# Reading a nanobody interface on RsfS

The surface our nanobody covers joins the face of a β-sheet to neighbouring helices and loops, mixing aromatic and aliphatic side chains with acidic ones. It belongs to the ribosomal silencing factor RsfS from Chlorobiaceae. Nothing here is measured: every structure and outcome is computed.

Target: MKSEHESNEAMVQEIEESELLAQRIAELALEKKCEVVKILDVRGLTSITDFFVIATADSERKAKASADHILDELRTEEGERPLHVEGLDSQHWILLDYVDVVVHLFLPDERRFYDLESLWSDAPTTLVG

Starting nanobody: QVQLAESGGGLVQPGGSLRLSCSASGGLDGIIAVGWYRQAPGKQRELVASINLQSDGPTNYADSVKGRFTISRDNVEKRVYLEMNNLKPEDTAVYYCNALRGTKLYWGQGTQVTVSS

Predicted complex (target, then binder):
Amino acid sequence: MKSEHESNEAMVQEIEESELLAQRIAELALEKKCEVVKILDVRGLTSITDFFVIATADSERKAKASADHILDELRTEEGERPLHVEGLDSQHWILLDYVDVVVHLFLPDERRFYDLESLWSDAPTTLVG
Amino acid sequence: QVQLAESGGGLVQPGGSLRLSCSASGGLDGIIAVGWYRQAPGKQRELVASINLQSDGPTNYADSVKGRFTISRDNVEKRVYLEMNNLKPEDTAVYYCNALRGTKLYWGQGTQVTVSS
Repeated sequence: MKSEHESNEAMVQEIEESELLAQRIAELALEKKCEVVKILDVRGLTSITDFFVIATADSERKAKASADHILDELRTEEGERPLHVEGLDSQHWILLDYVDVVVHLFLPDERRFYDLESLWSDAPTTLVG
Repeated sequence: QVQLAESGGGLVQPGGSLRLSCSASGGLDGIIAVGWYRQAPGKQRELVASINLQSDGPTNYADSVKGRFTISRDNVEKRVYLEMNNLKPEDTAVYYCNALRGTKLYWGQGTQVTVSS
């Protein structure tokens, strides 16, 4: 009779570091009250990244606060720094590039208009909150 | 690196038409999406139209311009256009294009559109 303990460890060992990073980023966005926070698993669909984390901030101030929170917590807790950060002066669309995870923080109009999610409609998607 | 340039702005009477053009150094290859924004004096920049270049080209429009503005791509000229019809004084603004390529966002310098009798 095979051990159920070994089967559980094998399943846990299949979770990649990039997926854990995406999950942590999504949690941090939720802590700052971002809405409709989704993780898109694009492994095998594009060479851009492994995961997208897409979230809505209902104001420029919330978008900035959420970006700062993610940046600060990942640096302090994980020693993670982004390859680069992109944002508009108005902060309507903030992009954090952690290489294996790319974060998009949108104001509502930008999220609806660009609809990046439909580009990756084949990607397994998790609604975190 | 990508450099964006807008052209086609100008002075036009109410009811008139203009076609704005957004070009990218190196063409449109690798650009995921293009948006057109406008900013009137003393107002915040607003997104008015967008096109996704990595699929069959879905487009979106702000309610204030829907039915009057058309965003499109030209694969031969390698440009994205904003065709503006039935222009109104409230359309007066500096119009900017932006583009997402990979993980980087780029903005053009803007082109002035003035609608005045």

Numbering runs sequentially along each chain, without an antibody numbering scheme. Each candidate is built from, and compared with, the template, our best design so far.

## G to L at position 35, T to H at position 103

With only these differences, would binding stay the same?

Result: No, it is predicted to decrease, with no reliable pose. In the template, CDR1's G35 grazes target Y114, while CDR3's T103 hydrogen-bonds to target H84 and D97. Either larger side chain might crowd its site.

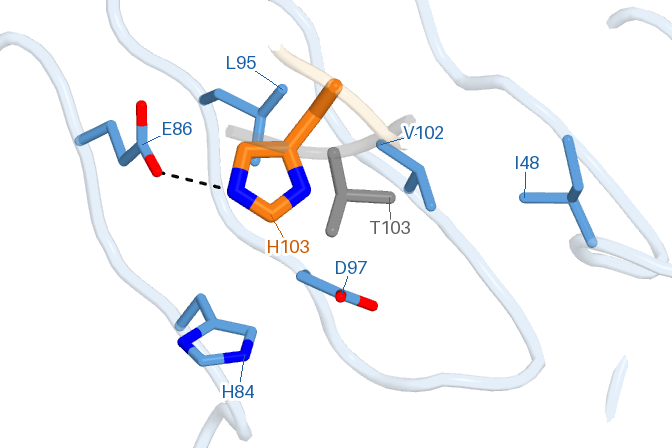
T to H at position 103 near target H84, D97 and V102, with the old side chain gray, the new orange and target residues blue. Here and below, any dashes link polar atoms that lie close in one sampled model; the discussion ignores those that don't recur across predictions.

## Q to R at position 54

Does this change cost us binding?

Result: Yes, predicted binding drops. Q54 in CDR2 rests against target L119. With arginine the model finds no convincing pose, so contacts cannot tell us why.

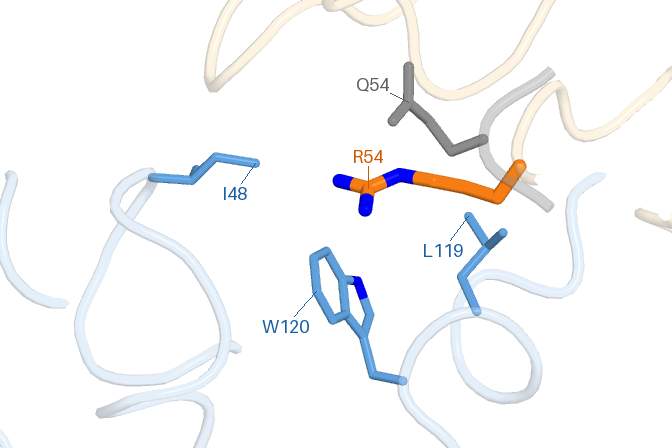
Q to R at position 54, with target I48, L119 and W120.

## L to R at position 100, R to K at position 101

Is this candidate worse than the template?

Result: Yes, it is predicted to be far worse, and its placement is uncertain. In CDR3, L100 lies against target W93 and L116, while R101 has no stable contact. Putting charge into that hydrophobic patch is the likelier problem, though the changes are not separated.

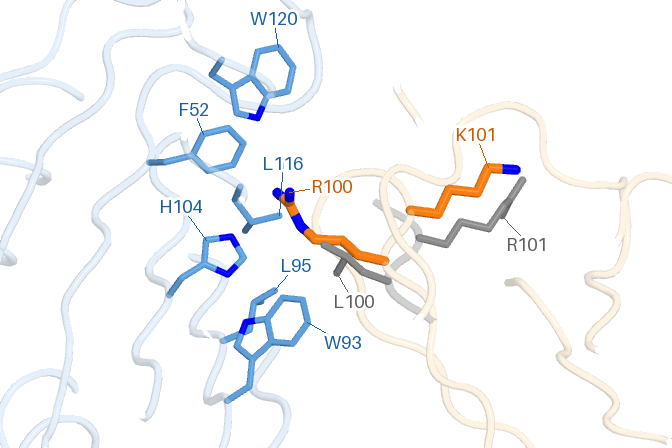
L to R at position 100 and R to K at position 101, with target W93, L95 and L116.

## G to D at position 102

Should this strengthen or weaken binding?

Result: It is predicted to strengthen it, and this candidate becomes the template. Neither residue holds a steady target contact, so the interface offers no explanation. Replacing glycine may restrain CDR3.

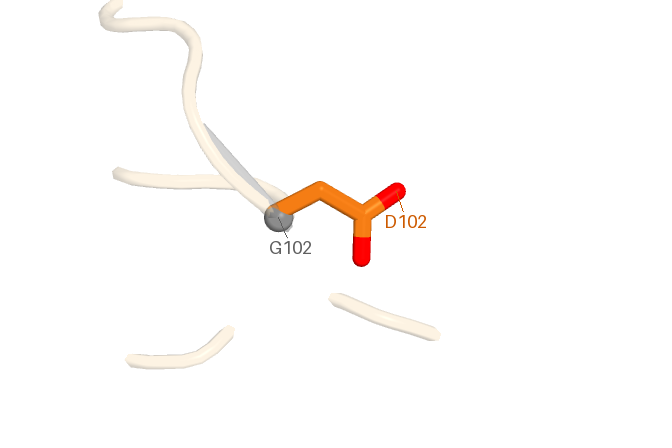
G to D at position 102, with no target residue near enough to draw.

## A to V at position 33, N to G at position 52, Q to R at position 54

What is the effect?

Result: Positive, by prediction, and all three changes carry forward. V33 packs on target Y114 as alanine did, and G52 keeps little of asparagine's contact with target L119. R54 lies along target L119 and W120, hydrogen-bonds to the L119 backbone and forms a salt bridge with target D122. Binder I32 gains contact with target I48, while binder Y37 loses its hydrogen bond to target E110.

Arginine alone fared worse earlier, so context matters. Perhaps G52 makes room for it, but no single change can take the credit.

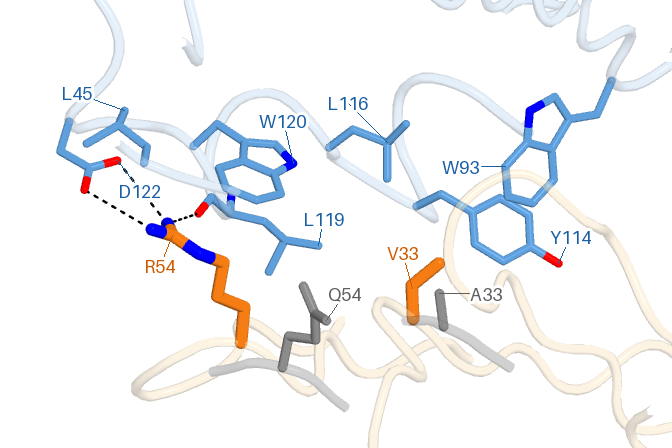
Q to R at position 54 and A to V at position 33, with target Y114, L119, W120 and D122.

## V to P at position 33, D to G at position 102

Would binding hold with just these differences?

Result: No, it is predicted to fall sharply, leaving no trustworthy pose. V33 packs on target Y114, and binder D102 brushes target I48. Proline may distort CDR1, and glycine undoes an earlier gain.

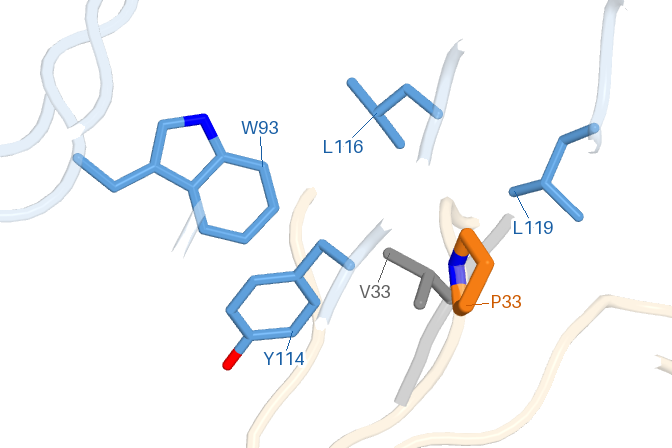
V to P at position 33, laid onto the template's pose, with target W93, Y114 and L116.

## T to G at position 103, K to H at position 104

Do these changes cost us anything?

Result: Yes, a large loss is predicted. Binder H104 keeps lysine's packing on target H84 and adds a hydrogen bond. G103, however, loses threonine's hydrogen bonds to target H84 and D97 and its packing on target D97 and V102. That lost anchor probably outweighs the new bond.

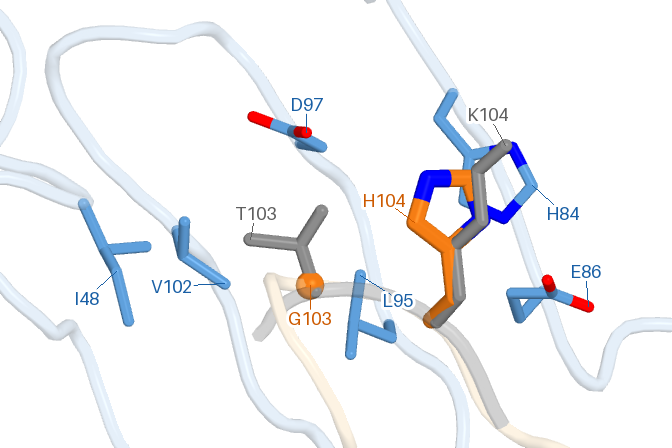
T to G at position 103 and K to H at position 104, with target H84, D97 and V102.

## P to V at position 58, D to S at position 102, T to S at position 103

Does this candidate bind less well than the template?

Result: Yes, it is predicted to be worse. S103 preserves threonine's contacts, and S102 sits closer against target I48. In CDR2, V58 gives up proline's packing on target L119 and only skims target D115. That loss may matter, but so may removing the aspartate.

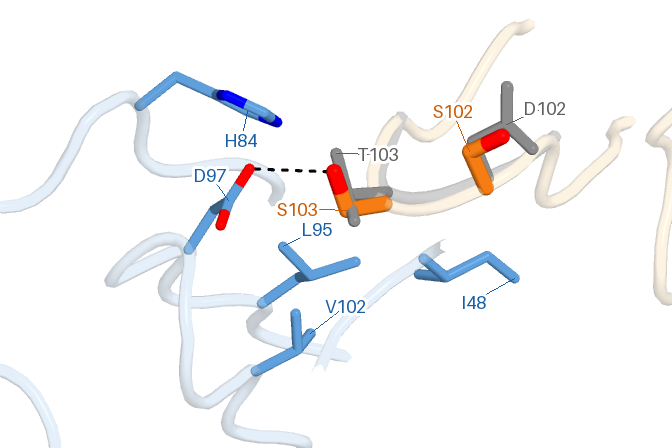
T to S at position 103 and D to S at position 102, with target I48, H84 and D97.

## S to T at position 50, S to E at position 55

Do we expect stronger or weaker binding?

Result: Stronger, says the prediction, and both CDR2 changes join the template. Like serine, T50 hydrogen-bonds to the backbone of target F113 and packs on target F113 and Y114. Position 55 makes no steady contact either way. Binder V33 now reaches target W93, and binder P58 reaches target D115, suggesting a snugger fit.

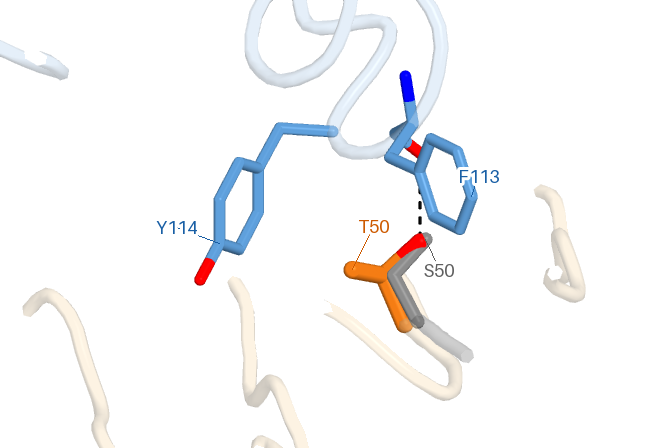
S to T at position 50, with target F113 and Y114.

## L to I at position 53, L to I at position 100

What do these changes do?

Result: Negative, and strongly so in the prediction, with no dependable pose. L53 lightly touches target L119, and L100 packs on target W93. Isoleucine is similarly hydrophobic but branches nearer the backbone, so shape probably matters at one or both sites.

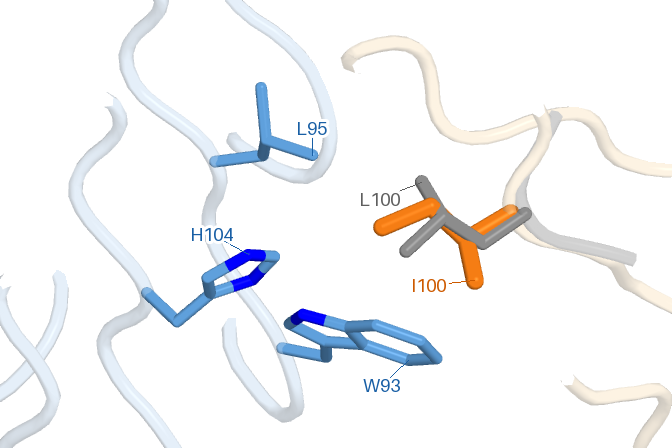
L to I at position 100, with target W93, L95 and H104.

## T to S at position 50

If this were the only difference, would binding stay the same?

Result: No, it is predicted to decrease. Serine keeps the same contacts with target F113 and Y114, but this reversal isolates a benefit from threonine. Its methyl group may fill space beside the rings or steady the hydroxyl.

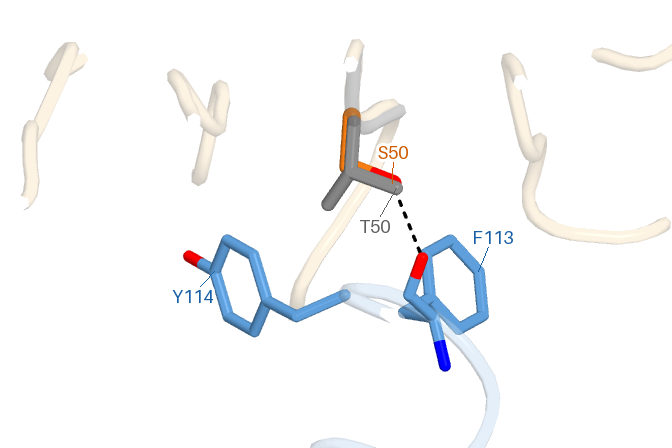
T to S at position 50, with target F113 and Y114.

## I to L at position 32

Is there a cost in binding?

Result: No, predicted binding roughly holds, and the template keeps isoleucine. Leucine retains the packing on target I48 and also reaches target W120, without evident benefit.

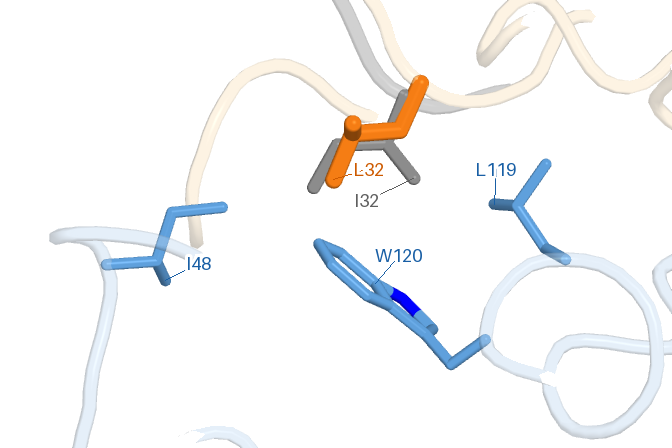
I to L at position 32, with target I48, L119 and W120.

## R to H at position 54, L to T at position 100, D to Y at position 102

Is this candidate the poorer binder?

Result: Yes, far poorer by prediction, and no pose is secure. Histidine lacks arginine's reach toward target D122, threonine offers target W93 less hydrophobic surface, and tyrosine adds bulk near target I48. Any of these could contribute.

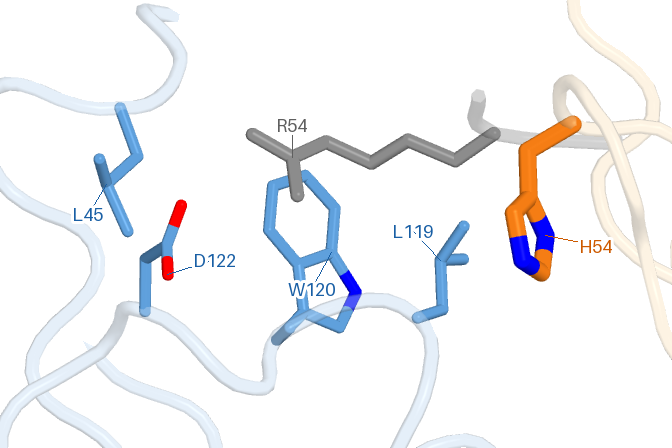
R to H at position 54, with target L119, W120 and D122.

## R to F at position 54, N to F at position 98, T to V at position 103

Should binding strengthen or weaken?

Result: It is predicted to weaken greatly, with no credible pose. In the template, R54 pairs with target D122, CDR3's N98 hydrogen-bonds to target Y114, and T103 to target D97. None of the replacement side chains can make those bonds, which plausibly explains the loss.

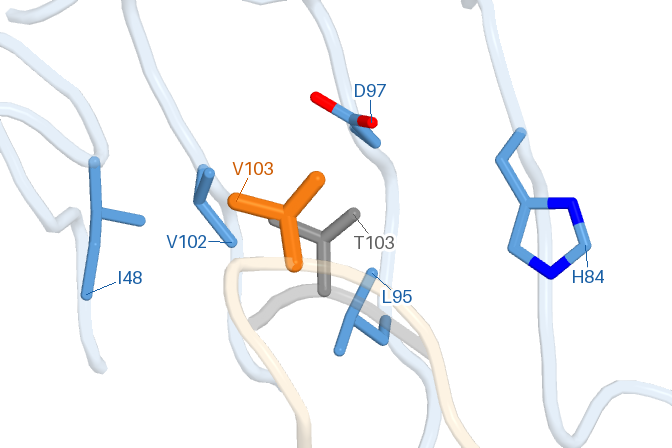
T to V at position 103, with target H84, D97 and V102.

## I to V at position 32, R to I at position 54

What is the effect on binding?

Result: Negative, as modelled. I54 still packs on target L119 and W120 but loses the backbone hydrogen bond and salt bridge. The shorter V32 only grazes target I48, L116 and L119. Both losses may count.

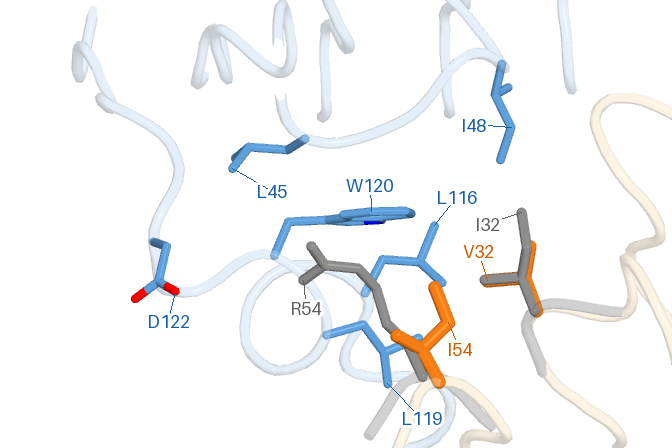
R to I at position 54 and I to V at position 32, with target I48, L119, W120 and D122.

## D to N at position 56

Would this change alone leave binding as it is?

Result: Yes, predicted binding is about the same, and the template stands. Neither residue at this CDR2 position steadily contacts the target. Framework L47 loses its packing on target Y114 at no apparent cost.

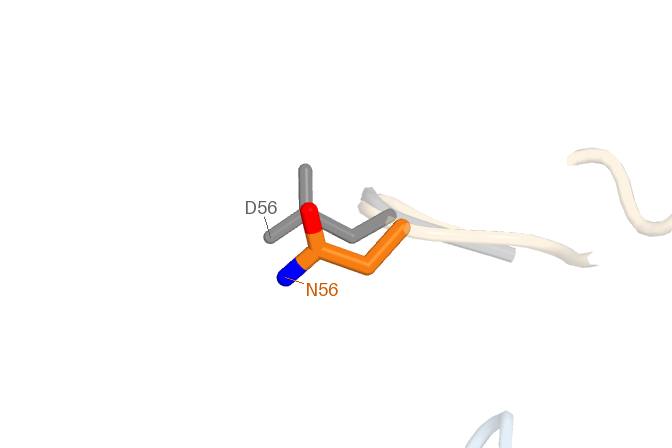
D to N at position 56, with no target residue within drawing range.

## G to S at position 35

Do we give up any binding here?

Result: Yes, a loss is predicted. Serine packs on target Y114 and hydrogen-bonds to it, where glycine hardly touches. Yet binder V33 loses target W93, and binder L47 loses target E110. Even a small side chain here seems to disturb its neighbours' fit.

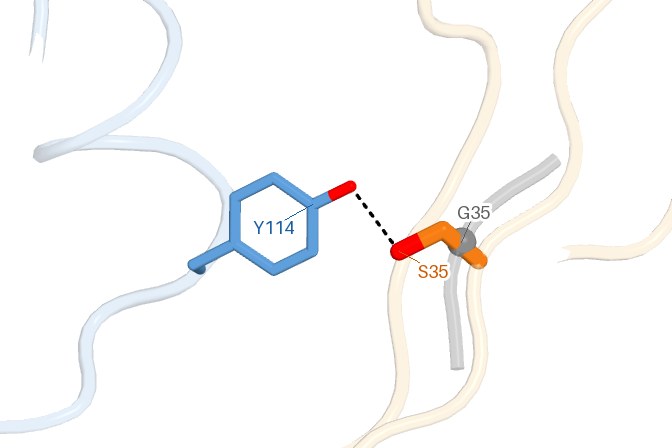
G to S at position 35, with target Y114.

## What this target wants

The best design carries V33, T50, G52, R54, E55 and D102. It is predicted to bind far better than the start, with a confidently modelled interface.

Final nanobody: QVQLAESGGGLVQPGGSLRLSCSASGGLDGIIVVGWYRQAPGKQRELVATIGLREDGPTNYADSVKGRFTISRDNVEKRVYLEMNNLKPEDTAVYYCNALRDTKLYWGQGTQVTVSS

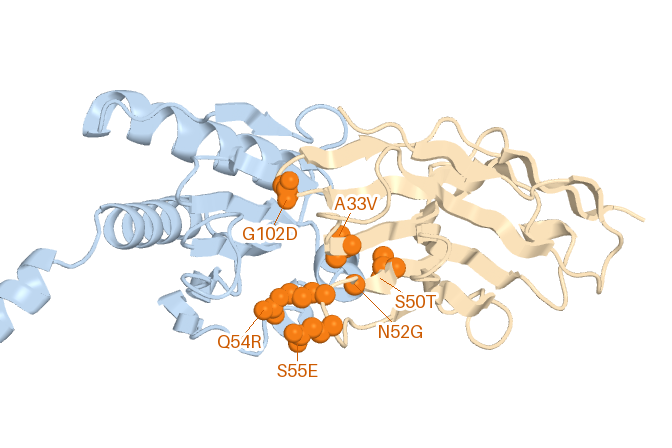
The final complex, with target pale blue, binder pale orange and side chains that differ from the start as orange spheres.

The predictions favor close packing around target F113 and Y114, supplied by binder V33, L47 and T50, with hydrogen bonds from binder Y37, T50, N60 and N98. Threonine beats serine at position 50, and position 35 does best as glycine.

On the sheet, they favor leucine at position 100 against target W93, alongside binder L105, and a small hydroxyl side chain at position 103 for target D97. Toward target L119, W120 and D122, they favor the long, positive R54, though only in company with the later changes. Position 32 accepts isoleucine or leucine, and aspartate beats glycine at position 102 for reasons the contacts leave open.

They argue against crowding target Y114, replacing binder L100 or stripping away the polar anchors, although the last two lessons rest on combined changes. An added contact alone is no guarantee of better predicted binding.